The binder covers a surface formed mainly by β-strands and their connecting loops on an SRPBCC family protein from Chitinophaga. Aromatic and aliphatic side chains lie among serines on this face, with charged residues nearby. All structures and outcomes described here are predicted by computation, and none has been measured experimentally.

Target sequence: METINKLAEDYAASLIKVQERRKHWQLQSKPFLHKHLKEITEKTKLNWKAGSNETMQNLESVFIVFDHEPSGIVEQSQFSVAQKIKIGGFLSFSQTRNGQVIAWISFPFIDGMTEEKAKNEILETIEPEELTEESVNRFMHKFLGEMIQWENDARDEIGFVRHK

Starting design, an 82-residue minibinder: MTKEEKYKRAKAAVDKEQEKVDSGEIPAEDVGFLLEKPDGTLEIISLEQAKEFLEENKDGDQVNVREVPEEPLKFQRKINNR

Predicted structure:
Amino acid sequence: METINKLAEDYAASLIKVQERRKHWQLQSKPFLHKHLKEITEKTKLNWKAGSNETMQNLESVFIVFDHEPSGIVEQSQFSVAQKIKIGGFLSFSQTRNGQVIAWISFPFIDGMTEEKAKNEILETIEPEELTEESVNRFMHKFLGEMIQWENDARDEIGFVRHK
Amino acid sequence: MTKEEKYKRAKAAVDKEQEKVDSGEIPAEDVGFLLEKPDGTLEIISLEQAKEFLEENKDGDQVNVREVPEEPLKFQRKINNR
Repeated sequence: METINKLAEDYAASLIKVQERRKHWQLQSKPFLHKHLKEITEKTKLNWKAGSNETMQNLESVFIVFDHEPSGIVEQSQFSVAQKIKIGGFLSFSQTRNGQVIAWISFPFIDGMTEEKAKNEILETIEPEELTEESVNRFMHKFLGEMIQWENDARDEIGFVRHK
Repeated sequence: MTKEEKYKRAKAAVDKEQEKVDSGEIPAEDVGFLLEKPDGTLEIISLEQAKEFLEENKDGDQVNVREVPEEPLKFQRKINNR
């Protein structure tokens, strides 16, 4: 009976924690992310924008995304010339079911060159209150580092050119 | 680009995604569009919201709507379920 009572108390605390995470996200974390990511886009001269996905309450996201751009890769045929489009990568902060937030990256890809559309990588699972100027800037440093590496990586999508 | 050209491009993109949903190629929940707001920020909207927006917005200046790649939306849903 004591073990069941302890677990019941822990379960009740878990339910309260989810409610607290969701409240913090709505009142503090989400407004901060909107403001801070927008400021980053305004203070830099890159082709990116801040945005959000709020289609599902309590499963929202705030993100920063590079716009699509011409890749410089041109497909020529006897009858046409077409430039392939690079789909821009993004960094997103997404709510999970239990109110924790996942920071994750979607990498750029060249539309029409591979069967895979995008690669995605989870960076970290965090509490909403851990989203501060310092922590978001750290995720931005990681994101930009990955974008730089992607642009510098001459890896062939068929895997036979090189790996560094 | 003219207002009419922007509207036609946006409507073509929405109609194309609607056809994929109707044929069963993708579920409606994997369809999303980026709407650019006047302040320059983006909002993801659903297929139904995009159709409603286009029907209500004949001026064209606010019709900056394009499709979101399917795979990131799928991944986001997996994250939401963790």

In the starting model, the binder's second strand pairs with the target backbone at A50 and S52, while its third helix lies across target F90, I102 and W104. Each candidate is made from the current lead, the best design at that point, and is compared with it. All mutations are in the binder.

## Candidate 1: Q76T

Q76T, in the third helix, ranks far lower than the starting design and is discarded. The glutamine hydrogen-bonds to target S61 and rests against target W104, whereas the variant cannot be placed reliably on the target. Threonine is polar but probably too short to reach S61, and its β-branch suits a helix poorly.

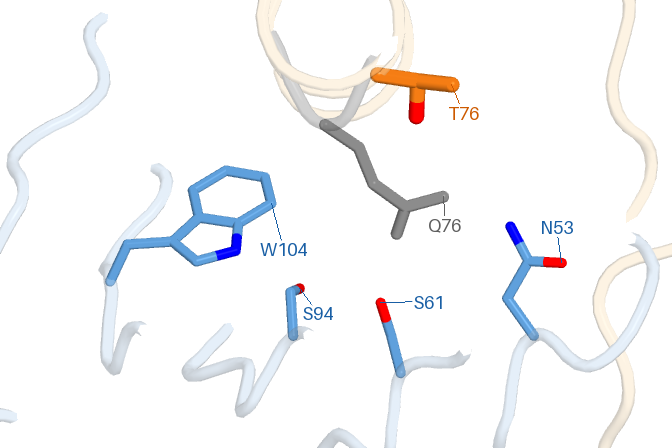
Q76T superposed on the earlier pose, with the old side chain gray, the new one orange, and target N53, S61, S94 and W104 blue. These views use one predicted model apiece and draw its polar contacts as dashes; the description keeps to bonds found in a majority of the models.

## Candidate 2: I44M

With I44M in the second strand, the binder scores above the starting design and becomes the current lead. Methionine keeps the backbone hydrogen bond to target S52 and the packing against target N53, but gives up isoleucine's contact with target F63. An unbranched side chain may fit more easily here, although the contacts alone do not explain the gain.

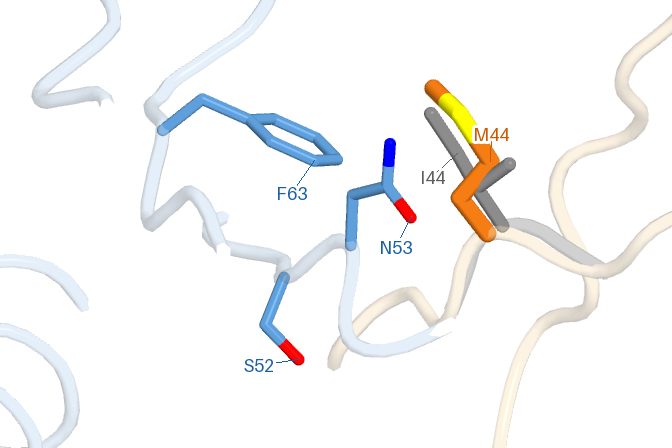
I44M beside target S52, N53 and F63.

## Candidate 3: N80E

N80E, at the end of the third helix, scores far below the current lead. The asparagine lies against target L59 and hydrogen-bonds with the backbone of target Q95 and R97. Glutamate finds no lasting contact and the binder shifts, also losing the bond from its Q76 to target S61 and the contact of its R82 with target I102. A longer, charged side chain without a hydrogen-bond donor seems ill suited to this stretch of backbone.

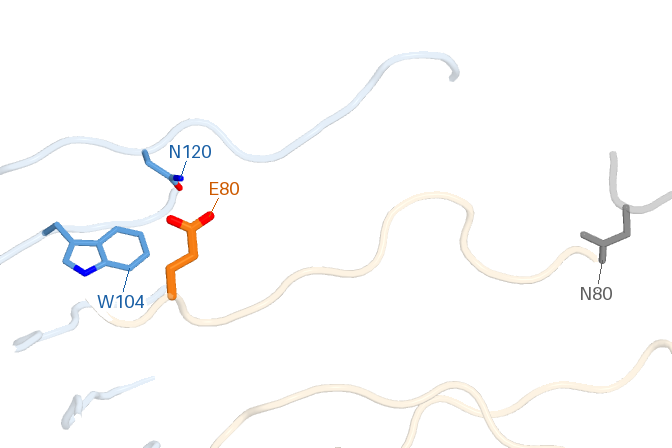
N80E with the old binder superposed on the new pose, showing target W104 and N120.

## Candidate 4: M44R

Introducing M44R gives a design that ranks much lower, so methionine stays. The current lead pairs this strand position with target S52 and packs it against target N53, but no dependable arrangement emerges with arginine. A bulky, charged group may be hard to accommodate so close to the paired strands.

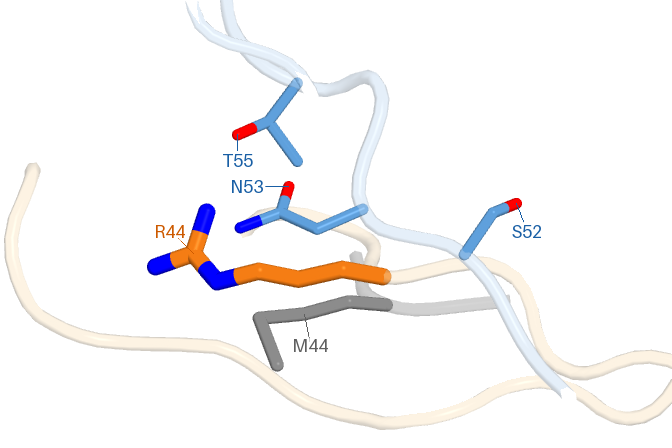
M44R overlaid on the earlier pose, near target S52, N53 and T55.

## Candidate 5: Q76V

Q76V ranks lower than the current lead and is not kept. Valine still touches target W104 but cannot hydrogen-bond to target S61. Further along the helix, binder I79 leaves W104, and binder N80 loses its bonds to target Q95 and R97. This suggests that the glutamine helps seat the whole end of the helix.

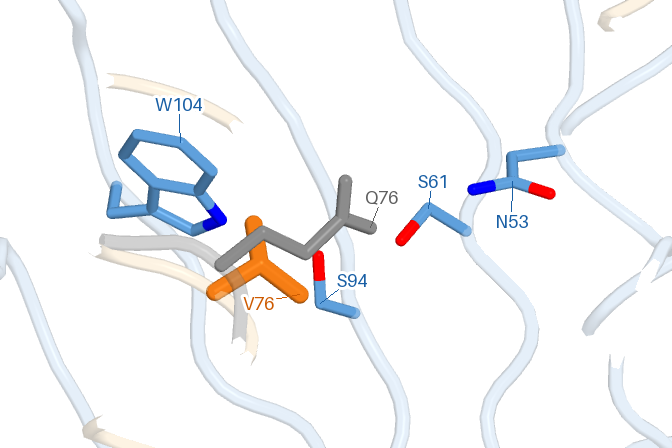
Q76V among target N53, S61, S94 and W104.

## Candidate 6: L42F

The second-strand mutation L42F scores far below the current lead. Leucine packs against target K49 while its backbone pairs with target A50 and S52. With phenylalanine, the binder's position becomes uncertain, possibly because the larger ring does not fit where the two backbones must approach closely. L42 is retained.

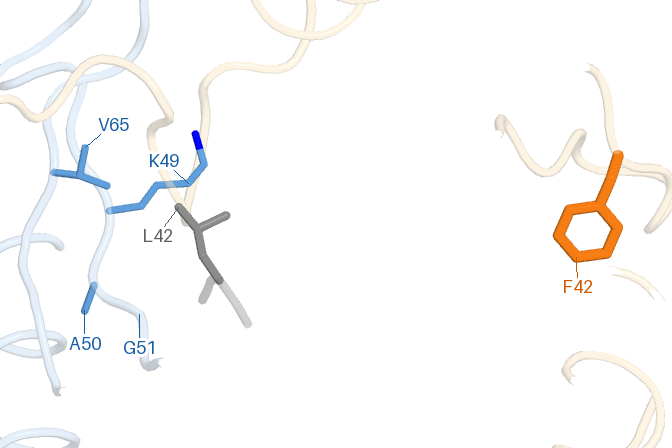
L42F placed on the earlier pose, with target K49, A50, G51 and V65.

## Candidate 7: E71Q

E71Q, early in the third helix, leaves the ranking about the same and is not adopted. The glutamate only grazes target A118 and N120 in this model. Glutamine packs against A118, but binder P72 loses its own contact with that residue, so the two changes may offset each other.

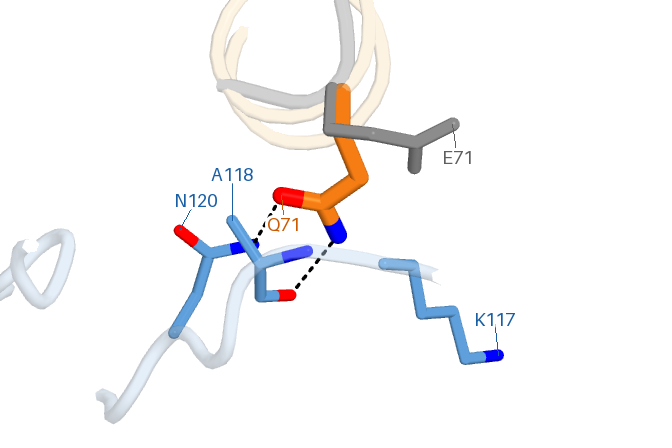
E71Q next to target K117, A118 and N120.

## Candidate 8: N80F

The design carrying N80F ranks far lower and is set aside. Asparagine's contact with target L59 and its bonds to target Q95 and R97 give way to a complex with no reliable geometry. Phenylalanine, like glutamate, is larger than asparagine and lacks its amide, which points to a need for a compact hydrogen-bonding side chain.

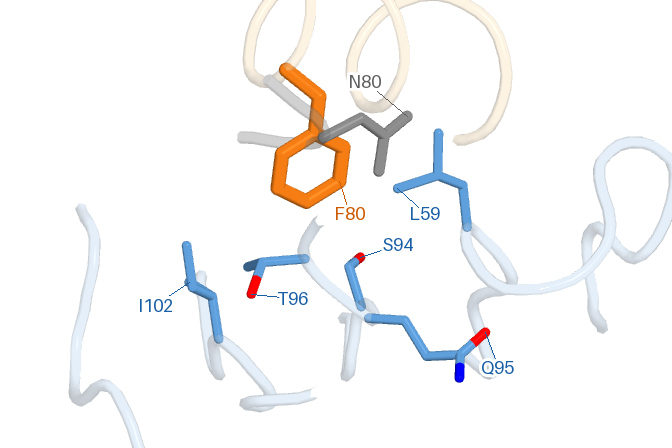
N80F with target L59, S94, Q95, T96 and I102.

## Candidate 9: L34T, P69F and Q76F

Together, L34T, P69F and Q76F score below the current lead, and none is kept. In the first strand, threonine only brushes target F63, where leucine packs. In the loop before the third helix, phenylalanine loses proline's contacts with target I87 and F109. Binder F76 lies against target S94 and W104 but lacks the bond to target S61.

Binder L42 gains contact with target F63, while binder P72 leaves target A118 and binder N80 loses its bonds to target Q95 and R97. That last loss echoes Q76V, but the decline cannot be assigned to one mutation.

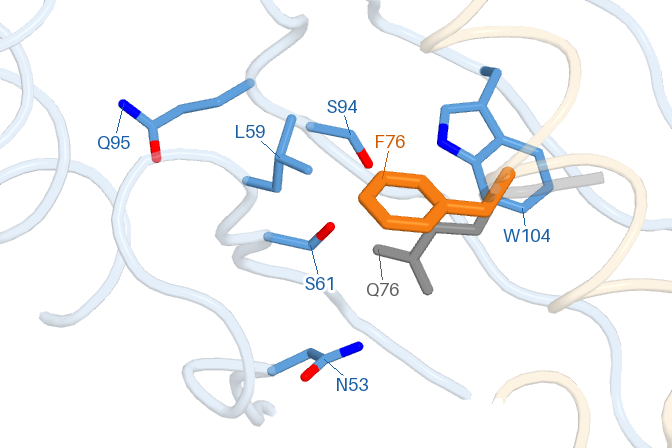
Q76F amid target N53, L59, S61, S94, Q95 and W104.

## Candidate 10: M44L, I45M and I79V

The combination of M44L, I45M and I79V ranks higher, and all three pass into the current lead. In the second strand, L44 preserves the contacts with target S52 and N53, and M45 just reaches target T55, where isoleucine has no steady partner. In the third helix, V79 still meets target I102 and W104. Binder R82 also gains packing against target I122. These conservative hydrophobic exchanges may refine the fit, but their separate contributions are unresolved.

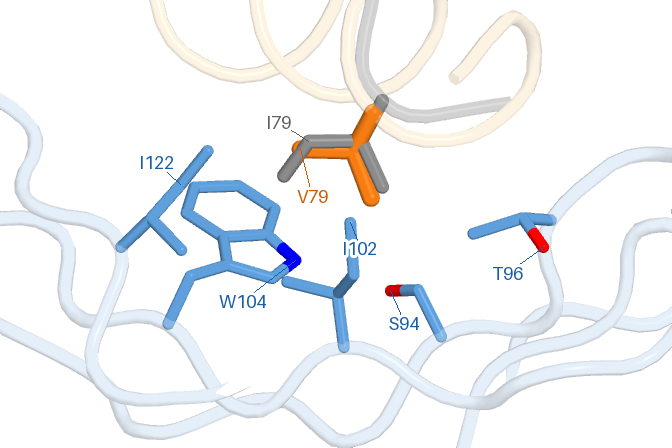
I79V facing target S94, T96, I102, W104 and I122.

## Candidate 11: F75T

F75T scores far below the current lead and is dropped. From the third helix, the phenylalanine ring spans target W104, N120 and I122, whereas the threonine variant has no convincing placement. A small polar side chain probably cannot cover this largely hydrophobic patch.

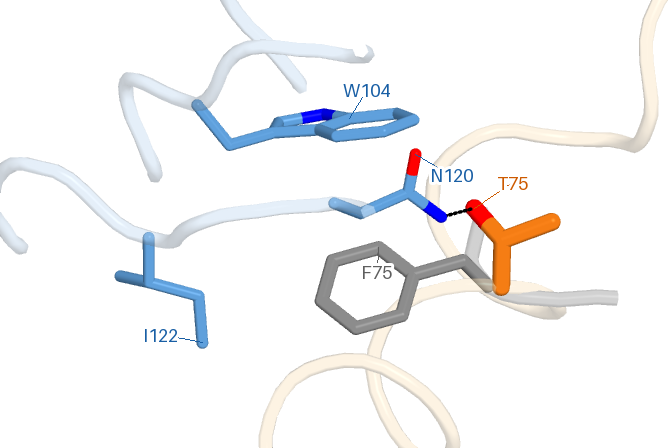
F75T opposite target W104, N120 and I122.

## Candidate 12: E43I

With E43I, the design ranks about level with the current lead, which is unchanged. Glutamate and isoleucine both make only glancing contact with target S52, although binder E71 loses its packing against target K117 in the variant. This second-strand side chain appears to contribute little to the interface.

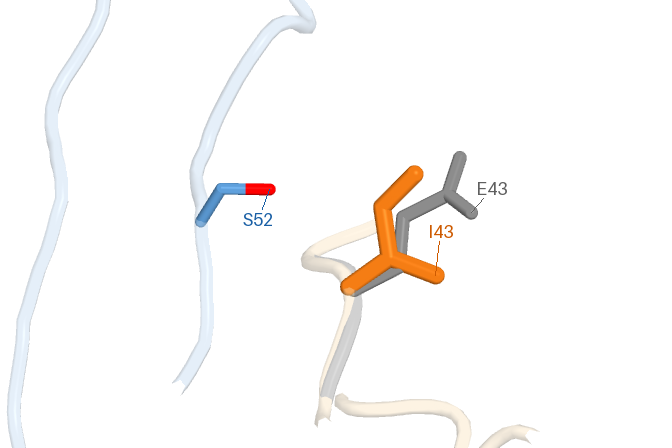
E43I near target S52.

## Candidate 13: E36D, L42H and Q76M

Combining E36D, L42H and Q76M yields a design that ranks far lower, and all three are discarded. In the first strand, D36 forms a salt bridge with target K49 in place of simple packing. Binder H42 keeps the strand pairing and the K49 contact but loses target F63. Binder M76 touches target L59, S61 and W104, without glutamine's hydrogen bonds to target S61 and S94.

Binder L44 and S46 gain contact with target M56, and binder Q49 bonds to target T55, while binder V79 and R82 part from target W104 and I122, respectively. The missing bonds at position 76 are a plausible cause, though the mutations are not tested separately.

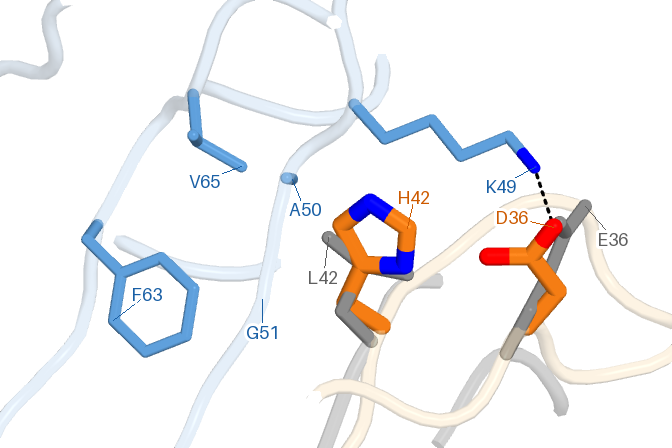
L42H and E36D with target K49, A50, G51, F63 and V65.

## Candidate 14: P72Y

P72Y, near the start of the third helix, scores above the current lead and is carried forward. Proline touches target F90 and A118. Tyrosine gives up A118 but extends across target F90, S92, W104 and S106, and hydrogen-bonds to S92. A ring tipped with a hydroxyl plausibly suits this mixture of aromatic residues and serines.

The contacts with target M56 and T55 appear again, and those of binder V79 with target W104 and binder R82 with target I122 are lost. The same changes occur in candidate 13, so they are unlikely to explain the gain alone.

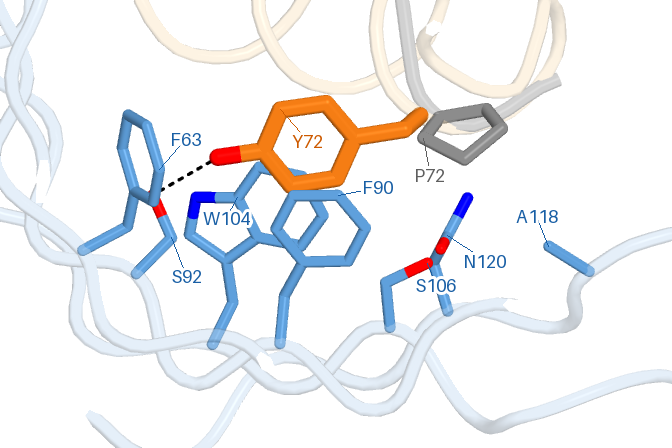
P72Y among target F63, F90, S92, W104, S106, A118 and N120.

## Candidate 15: E71Q

Made now beside binder Y72, E71Q scores about the same as the current lead, and glutamate stays. Here E71 packs and forms a salt bridge with target K117, and its backbone hydrogen-bonds to target N120. Glutamine trades these for contact with target A118. The salt bridge thus seems to add little to predicted binding, perhaps because water competes for it.

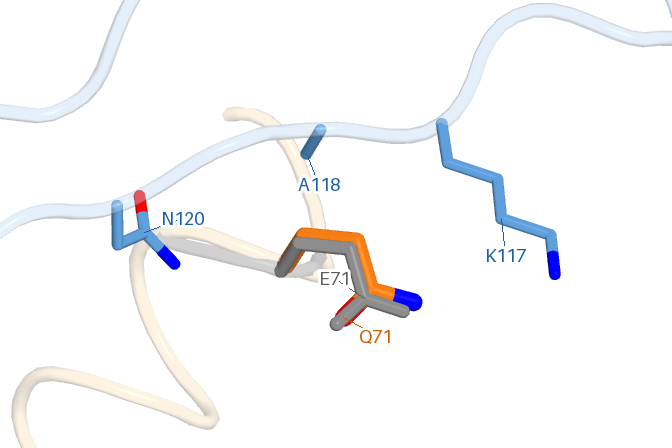
E71Q alongside target K117, A118 and N120.

## Candidate 16: V79I

Restoring the original residue with V79I makes no clear difference to the ranking, so valine remains. Both side chains pack against target S94 and I102, and isoleucine also reaches target W104. Either appears adequate, possibly because binder Y72, F75 and Q76 already cover that tryptophan.

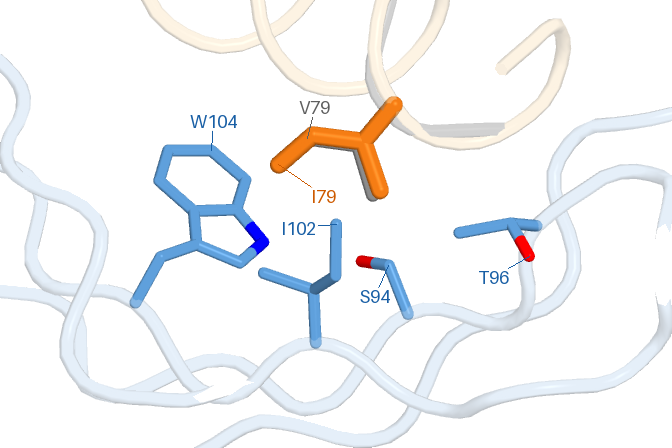
V79I with target S94, T96, I102 and W104.

## Candidate 17: Q49N

Q49N, in the second helix, ranks roughly even with the current lead and is not taken up. The shorter amide preserves the hydrogen bond to target T55, which may explain the tolerance. Binder R82 gains a backbone hydrogen bond with target R97, without evident benefit.

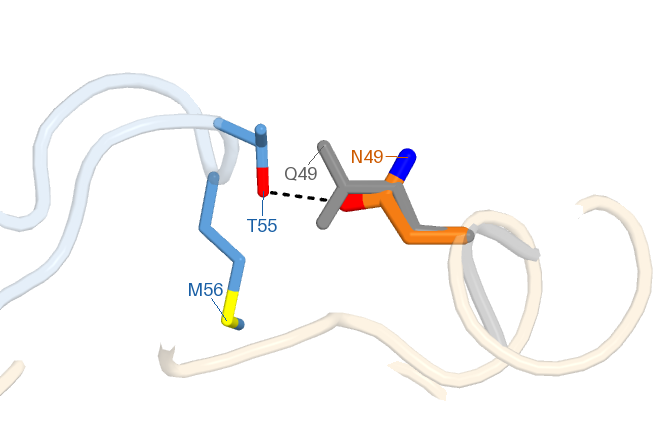
Q49N beside target T55 and M56.

## Final design and interface preferences

Candidate 14 is the best design overall. It carries I44L, I45M, P72Y and I79V relative to the start, ranks far higher than that design, and has a confidently predicted interface.

Final sequence: MTKEEKYKRAKAAVDKEQEKVDSGEIPAEDVGFLLEKPDGTLELMSLEQAKEFLEENKDGDQVNVREVPEEYLKFQRKVNNR

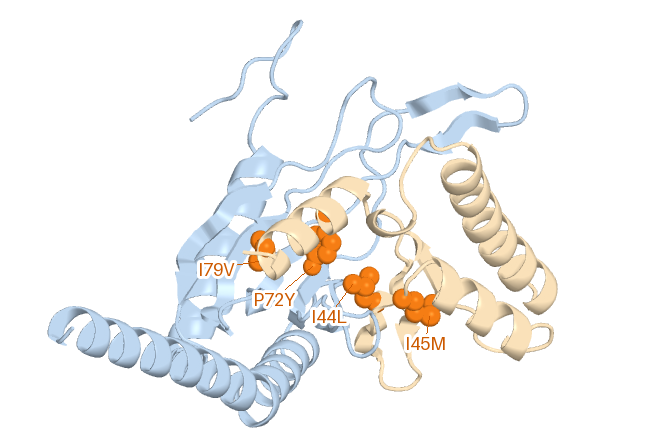
The final complex, with the target pale blue, the binder pale orange and side chains that differ from the start as orange spheres.

The predictions favor a binder that pairs a strand with target A50 and S52 and lays a helix over the surface around target W104. On the strand, they favor leucine at position 42 and an uncharged hydrophobic residue such as leucine or methionine at 44. On the helix, they favor tyrosine at 72, phenylalanine at 75 and valine or isoleucine at 79. These work alongside glutamine at 76, which reaches target S61, and asparagine at 80, which bonds to the target backbone. Binder L34 and P69 add hydrophobic packing and binder R66 forms a salt bridge with target D67, though none is tested alone.

Substitutions to avoid are phenylalanine at binder position 42, arginine at 44, threonine at 75, and replacements that remove the amide at 76 or 80. Positions 43, 49 and 71 tolerate the changes tried. Predicted binding is best served by broad coverage of the target's aromatic patch that keeps the neighboring hydrogen bonds intact.